The surface we are looking at belongs to GDP-mannose 4,6 dehydratase from Pseudomonadota. It is a helical face, with hydrophobic side chains in the middle and charged ones at the edges, together with a neighbouring strand. The binder covering it is a nanobody.

Here is the target: MRVLVTGGAGFIGSALVRHLIRDKGDTVLTVDKLTYAGSLRSLRDIAGRPEHTFVLADICDRCAMDNIFASFRPDKVVHLAAESHVDRSISDAEDFMRTNVMGTYSLLEAARTYYDNLSRHDQERFRFLHAISRS

And here is the starting design, numbered sequentially rather than by an antibody scheme: QVQLVETGGGLVQAGGSLRLSCAASGNTDGIILTGWFRQAPGKQRELVAAIISDGLIYYADSVKGRFTISRDNTKGSVYLQMNSLKPEDTAVYYCAAYKVSSSGRLGKYWGRGTQVTVSS

The predicted pose of the binder on its target:
């Protein structure tokens, strides 16, 4: 399957990406903004795999997301909530939560446009998963 | 396959309060995000507040501290408590939901809207 993973460079996300590639044999495109800690190290052991593509993008960037959907053509989207265990003040936590909701909204709009243009067969196969993760 | 009905709109004086309700009927399984949107005359529709399935909440800067979104998970209803209302809050308020059906279809559903008018 072709799987788009958002938030995949985090702790939980990188474990999922490894599982999808190594154990499920999926083709995975990982989208992450890398706003904290720059977690490309979390994907180092699979970065060279032909089954894995990483795209540095913000899911709030609708044009970027539309292009990713059009070119990758996923069968499944796994949207991971951004990991919140990083250093935080109250204001950082509020901005983080607000950005996650707006990112989810933007991703849903892009995914809906993509889904609506799929054949009925491909629509029946398509899955969108929103997962909450914590570290 | 989901219908959304907004209630609670009306006329109120500035500084007043209203509570909007969004009742969902039909198959409500798979709702990922429910949001309140508003459209003032001559303006584009804007997102006011949203709640996602894991409970995270967003407020537009223009309403933060005055409006509160909440969800009754038992009934599946979503509410918008609007306090300290201003004439600038005058708009048609819409409830919207994003859902994935059991067949994998990604849907977006709108209510009919409810008018909120804030007089000075």
């Amino acid at each position: 399957m072709r799987v788009l993973v958002t938030g995949g460079a985090g702790f939980i996300g990188s474990a999922l990406v490894r599982h999808l590639i190594r154990d499920k044999g999926d083709t995975v495109l990982t989208v992450d903004k890398l706003t904290y800690a720059g977690s490309l190290r979390s994907l180092r052991d699979i970065a060279g795999r032909p089954e894995h593509t990483f795209v540095l993008a913000d899911i709030c960037d609708r044009c970027a997301m539309d292009n990713i959907f059009a070119s990758f053509r996923p069968d499944k989207v796994v949207h991971l909530a951004a990991e919140s265990h990083v250093d935080r003040s109250i204001s950082d936590a509020e901005d983080f939560m607000r950005t996650n909701v707006m990112g989810t909204y933007s991703l849903l709009e892009a995914a809906r446009t993509y889904y609506d243009n799929l054949s009925r067969h491909d629509q029946e196969r398509f899955r969108f998963l929103h997962a909450i993760s914590r570290s | 396959q989901v219908q959304l009905v907004e209630t609670g709109g009306g006329l109120v004086q500035a500084g007043g309060s209203l509570r909007l309700s969004c009742a969902a009927s039909g198959n409500t399984d798979g709702i990922i995000l429910t949001g309140w949107f508003r459209q003032a005359p001559g303006k584009q529709r804007e997102l006011v507040a949203a709640i996602i399935s894991d409970g995270l909440i967003y407020y537009a800067d223009s309403v933060k501290g005055r409006f509160t979104i909440s969800r009754d998970n038992t009934k599946g209803s979503v509410y918008l408590q609007m306090n300290s209302l201003k004439p600038e809050d005058t708009a048609v308020y819409y409830c919207a939901a994003y859902k994935v059906s059991s067949s994998g279809r990604l849907g977006k559903y709108w209510g009919r809207g409810t008018q909120v008018t804030v007089s000075s």

Every structure and every change in binding comes from a computer model that judges predicted interfaces, and nothing is measured.

At the outset, the binder's CDR2 lies over the target's Met97 to Thr104 and reaches His130 and Ile132 on the strand. CDR1, CDR3 and the framework residues Phe37 and Leu47 gather around the target's Tyr105 and Leu108. All swaps are in the binder, and each mutant is built from the best design so far and compared with it.

We begin in CDR3 with p.Arg105Tyr, p.Leu106Tyr and p.Gly107Thr. Predicted affinity decreases sharply. The binder's Leu106 starts out against the target's Leu108 and Ala111, while its two neighbours only graze the surface. A tyrosine may be too bulky there, but the mutant has no reliable docked position, so we cannot see what goes astray. We keep the starting design.

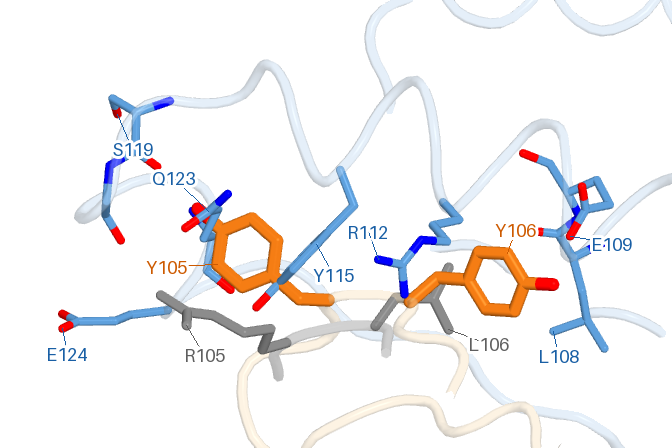
Here p.Leu106Tyr and p.Arg105Tyr are overlaid on the earlier pose near target Leu108, Arg112 and Tyr115, with old side chains gray, new ones orange and target residues blue. In every panel, a dashed line is a polar contact in that particular model; the description keeps to bonds found in a majority of the models.

Next come p.Tyr58Ile in CDR2 and p.Ser103Leu, p.Gly104Leu and p.Gly107Pro in CDR3. The result is a large predicted loss, with no dependable pose. Tyr58 spans the target's Arg98, Val101 and Met102, a stretch that isoleucine probably covers less well than a flat ring. Replacing two glycines may also restrict the loop.

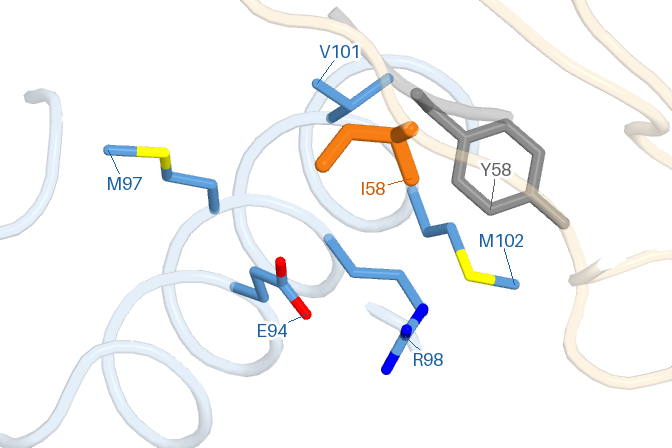
The swap p.Tyr58Ile is shown with target Arg98, Val101 and Met102.

Now take p.Leu33Val in CDR1 with p.Tyr98Ile, p.Arg105Leu and p.Lys108Ile in CDR3. This mutant scores far below the start. Binder Leu33 and Tyr98 both rest on the target's Tyr105 and Leu108, and Lys108 forms a salt bridge with its Glu109. Shrinking two packing residues while removing that charge could explain why the model cannot place the binder.

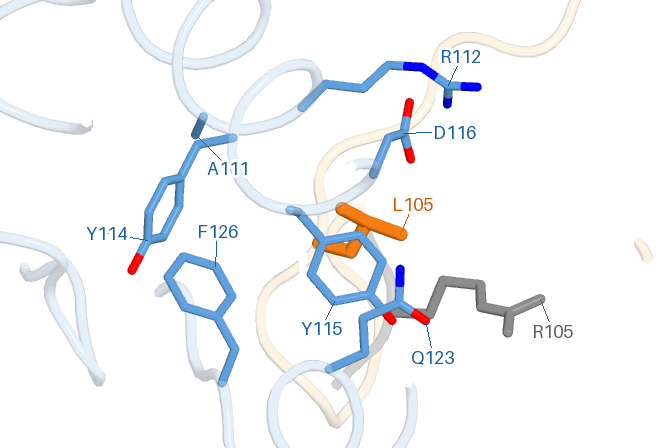
The swap p.Arg105Leu is overlaid on the earlier pose near target Tyr115 and Gln123.

With p.Ser53Gly, p.Asp54Lys, p.Ser103Asn and p.Leu106Glu, predicted affinity falls steeply. In CDR2, Ser53 hydrogen-bonds to the target's His130 and Asp54 touches Ile132, so we are removing a hydroxyl and reversing a charge beside the strand. Glutamate also seems a poor substitute for Leu106 on a nonpolar patch. No convincing complex emerges to separate these possibilities.

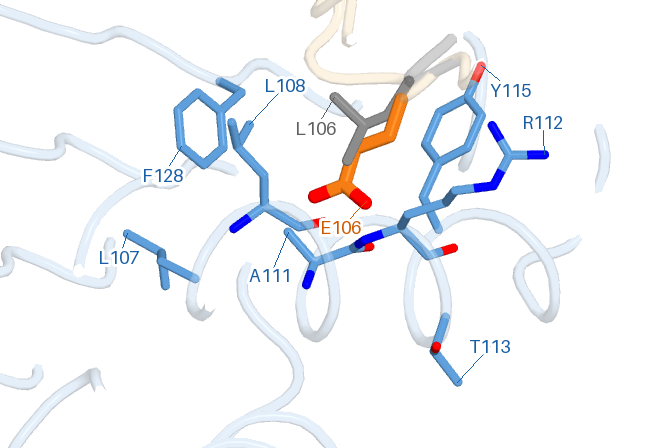
The swap p.Leu106Glu is overlaid on the earlier pose beside target Leu108, Ala111 and Phe128.

The following mutant combines p.Ile52Ser, p.Tyr98Phe and p.Leu106Phe, and it brings a heavy predicted loss. Ile52, in CDR2, lies against the target's Val101 and Thr104, where serine offers much less hydrophobic surface. Position 98 loses its hydroxyl and position 106 gains a ring. With the pose uncertain, none can be singled out.

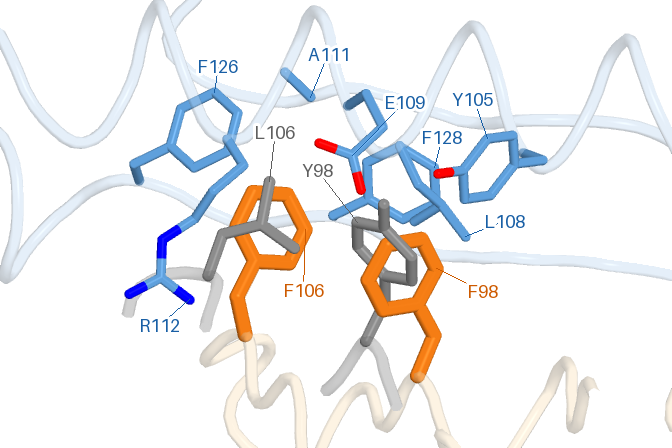
The swaps p.Leu106Phe and p.Tyr98Phe are shown with target Tyr105, Leu108 and Ala111.

Then we have p.Ile32Leu, p.Ser53Thr, p.Tyr98Ser and p.Lys108Glu. Predicted affinity decreases greatly, and the binder finds no settled position. The first two swaps are conservative, although Ile32 of CDR1 fits among the target's Leu108, Phe128 and His130. The others look more disruptive: serine removes the ring from the helix, and glutamate puts a negative charge where lysine pairs with the target's Glu109.

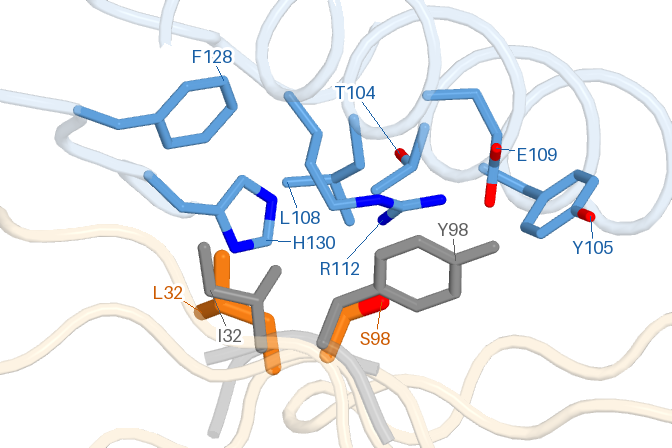
The swaps p.Ile32Leu and p.Tyr98Ser appear with target Tyr105, Leu108, Phe128 and His130.

Consider p.Leu33Glu, p.Asp54Glu, p.Ser103Glu and p.Leu106Glu together. They score far below the starting design, without a credible pose. The two leucines flank the target's Leu108, and burying carboxylates in their place would cost favourable contacts with water. That seems a likelier cause than the swaps at the more peripheral positions 54 and 103.

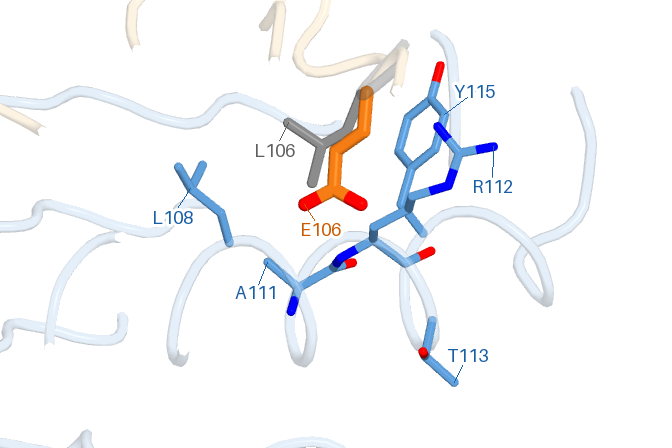
The swap p.Leu106Glu is overlaid on the earlier pose near target Leu108, Ala111 and Arg112.

Our next mutant carries p.Ile52Leu, p.Leu56Ser, p.Tyr98Phe and p.Ser103Glu. Predicted affinity increases, and this becomes the best design so far. Leu52 keeps the target's Val101 and Thr104 and adds Asn100, which position 56 gives up while still touching Met97. Phe98 loses tyrosine's hydrogen bond to Glu109 but retains the packing on Tyr105, Leu108 and Glu109, suggesting that the ring matters more than the hydroxyl. Position 103, which only brushed the target's Arg127, now makes a backbone hydrogen bond with it. Elsewhere, binder Ile32 slips off Phe128.

All four swaps go forward and share the credit. Notice that p.Tyr98Phe and p.Ser103Glu have each appeared in a low-scoring mutant, so a poor combination does not rule out its members.

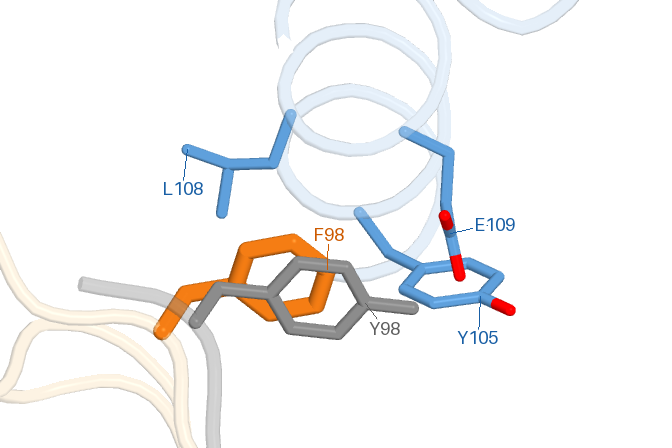
The swap p.Tyr98Phe is shown against target Tyr105, Leu108 and Glu109.

On that background we try p.Ile57Asn, p.Tyr58Arg and p.Gly107Tyr. There is a large predicted loss and no trustworthy pose. Positions 57 and 107 have only glancing contacts, but arginine at 58 replaces the ring and brings positive charge toward the target's Arg98, where repulsion is plausible.

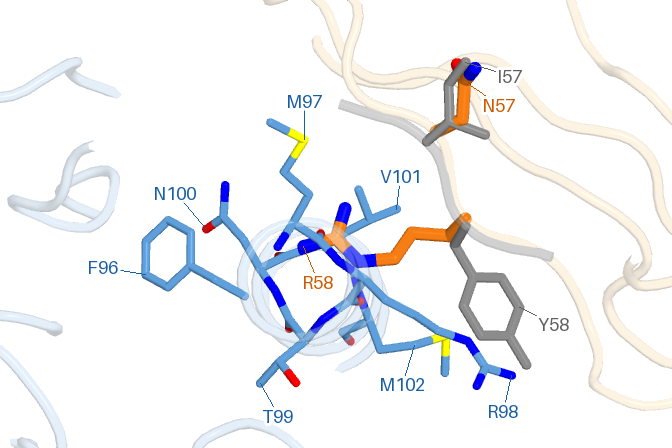
The swaps p.Tyr58Arg and p.Ile57Asn are overlaid on the earlier pose near target Arg98, Val101 and Met102.

The combination p.Leu33Val, p.Leu52Ser, p.Arg105Leu and p.Lys108Leu scores far below the best design so far. Positions 33 and 52 both shrink where they meet the helix. Leucine at 108 cannot form the salt bridge to the target's Glu109, and leucine at 105 lacks the polar side chain of Arg105, which by now hydrogen-bonds to the backbone of Glu124. Any of these might contribute to the unresolved pose.

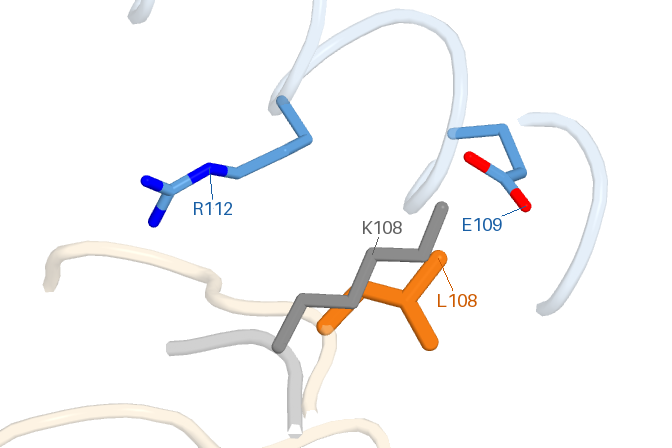
The swap p.Lys108Leu is overlaid on the earlier pose beside target Glu109 and Arg112.

Now we make p.Asp54Thr, p.Ile57Thr and p.Ser101Asp. Together they give a predicted gain, and all three join the best design so far. Thr54 touches the target's Ile132 as aspartate did, Thr57 still only skims Met97, Arg98 and Val101, and position 101 in CDR3 has no lasting contact before or after. Uncharged threonine may suit Ile132 better, but the contacts themselves do not explain the gain.

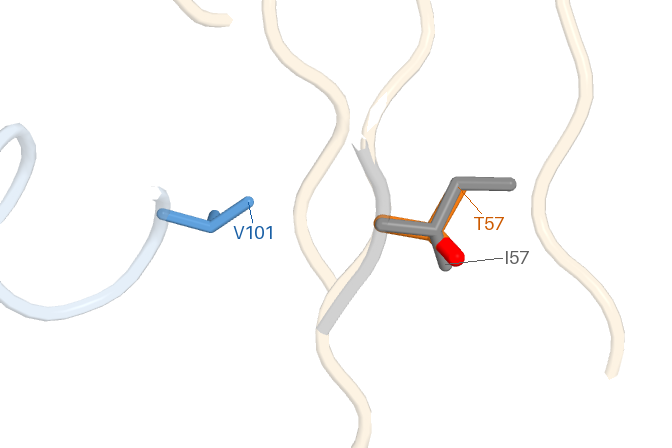
The swap p.Ile57Thr is shown near target Val101.

Staying in CDR2, we test p.Ala50Tyr, p.Ser56Val and p.Thr57Trp. Predicted affinity drops markedly. All three original residues are small and sit just at the edge of contact with the target's Val101. Two large rings may crowd that space, although no reliable pose is available to show a clash.

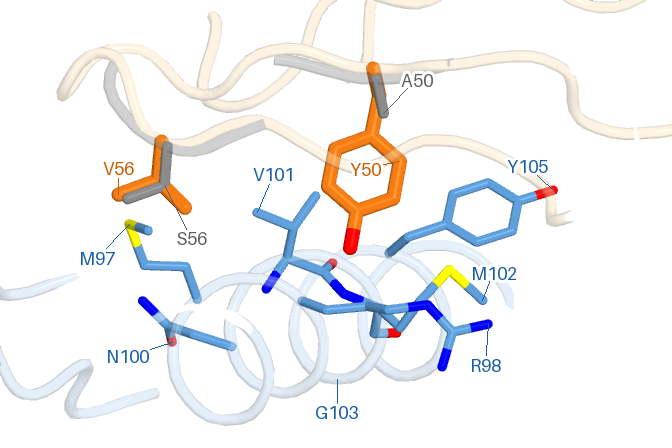
The swaps p.Ala50Tyr and p.Ser56Val are overlaid on the earlier pose near target Met97 and Val101.

Next are p.Ile32Gly, p.Tyr58Val, p.Tyr59Gln and p.Phe98Met, which produce a severe predicted loss and no clear docking. Tyr59 has no steady partner, but the rest are central. Glycine removes the side chain that sits among the target's Leu108, His130 and, once again, Phe128. Both rings on the helix, at 58 and 98, also disappear, so lost packing is the natural inference.

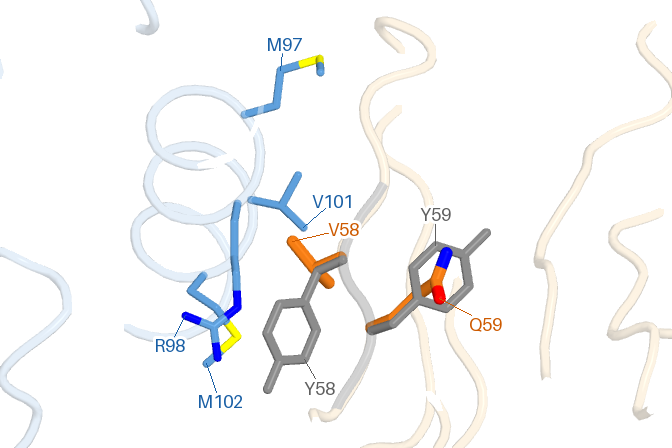
The swaps p.Tyr58Val and p.Tyr59Gln are overlaid on the earlier pose near target Arg98, Val101 and Met102.

With p.Leu33Val, p.Phe98Tyr and p.Gly107Pro, the mutant scores well below the best design so far, by a wide margin, and cannot be placed with confidence. Tyrosine at 98 docks in the starting design, so suspicion falls on the other two. Valine may not reach the target's Tyr105 as Leu33 does, and proline may distort the loop beside Arg112. Both have appeared only in low-scoring mutants, but never alone.

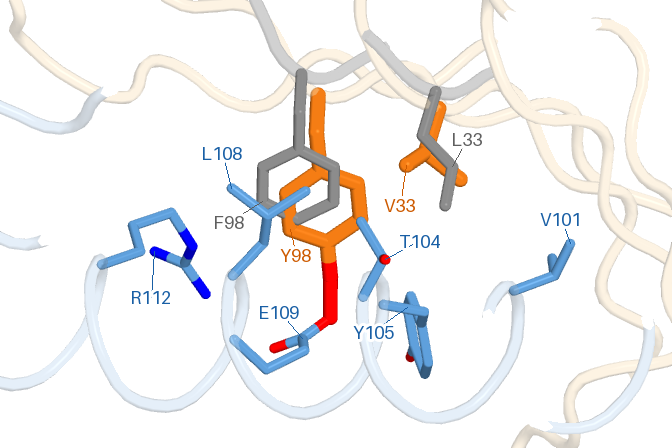
The swaps p.Phe98Tyr and p.Leu33Val appear with target Tyr105, Leu108 and Glu109.

Then come p.Tyr58Phe, p.Val100Ile and p.Gly104Lys. Predicted affinity is essentially unchanged. Phe58 covers the same Arg98, Val101 and Met102 on the target, so the hydroxyl again seems dispensable. Ile100, in CDR3, rests on Phe128 just as valine does. Lys104 preserves glycine's backbone-to-backbone hydrogen bond with Phe128 and adds contacts with Arg127 and Leu129, for no net benefit. We do not carry these swaps forward.

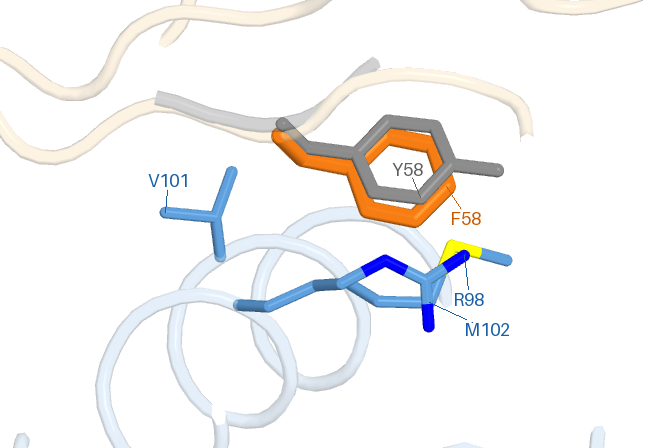
The swap p.Tyr58Phe is shown against target Arg98, Val101 and Met102.

Now take p.Leu33Thr, p.Leu52Asn and p.Val100Ile. Predicted affinity decreases steeply, and no firm pose remains. We have just seen Ile100 accommodated, which points toward the two leucines. One lies on the target's Tyr105 and the other on Asn100, Val101 and Thr104, and more polar replacements probably cover those sites poorly.

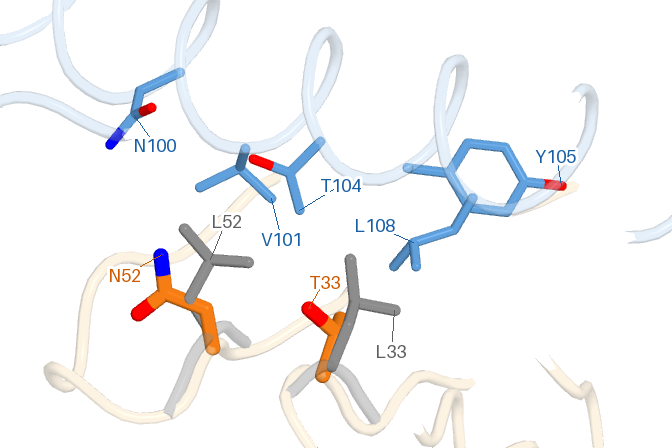
The swaps p.Leu52Asn and p.Leu33Thr are overlaid on the earlier pose near target Val101, Thr104 and Tyr105.

The best design overall therefore carries p.Ile52Leu, p.Asp54Thr, p.Leu56Ser, p.Ile57Thr, p.Tyr98Phe, p.Ser101Asp and p.Ser103Glu. It scores far above the start in predicted affinity, although the model is only moderately confident of its interface.

Here is its sequence: QVQLVETGGGLVQAGGSLRLSCAASGNTDGIILTGWFRQAPGKQRELVAAILSTGSTYYADSVKGRFTISRDNTKGSVYLQMNSLKPEDTAVYYCAAFKVDSEGRLGKYWGRGTQVTVSS

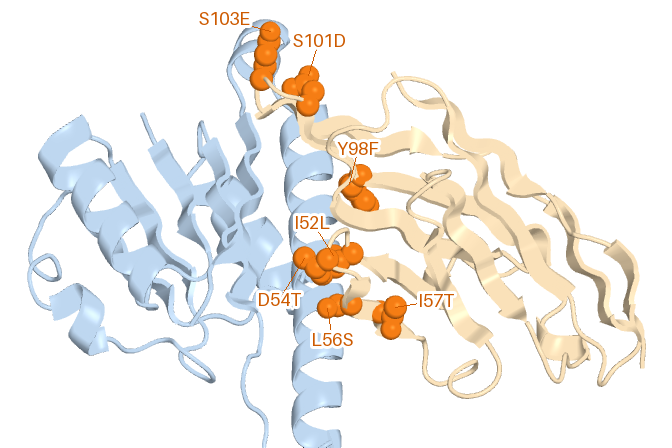
The whole final complex has the target in pale blue, the binder in pale orange and the side chains that differ from the start as orange spheres.

So what does this target want? Bearing in mind that the swaps always come in groups, the predictions favor hydrophobic cover along the helix. That means aromatic rings at binder positions 58 and 98, over the target's Val101 and Met102 and its Tyr105 and Leu108 respectively, with neither needing a hydroxyl. It also means aliphatic side chains: Ile32 by Leu108 and His130, Leu33 with the framework's Phe37 and Leu47 on Tyr105, Leu52 on Val101, valine or isoleucine at 100 on Phe128, and Leu106 by Ala111.

At the rim, the predictions favor Lys108 opposite the target's Glu109, a CDR3 that makes backbone hydrogen bonds to Arg127, Phe128 and Arg112, and small polar residues at 54, 56 and 57. They argue against shrinking the central hydrophobic residues or making them polar, losing either ring, placing like charges opposite Arg98 or Glu109, and putting bulky rings at 50, 57 or 106. Gly107 is also best left alone, since every mutant that replaces it shows a large predicted loss.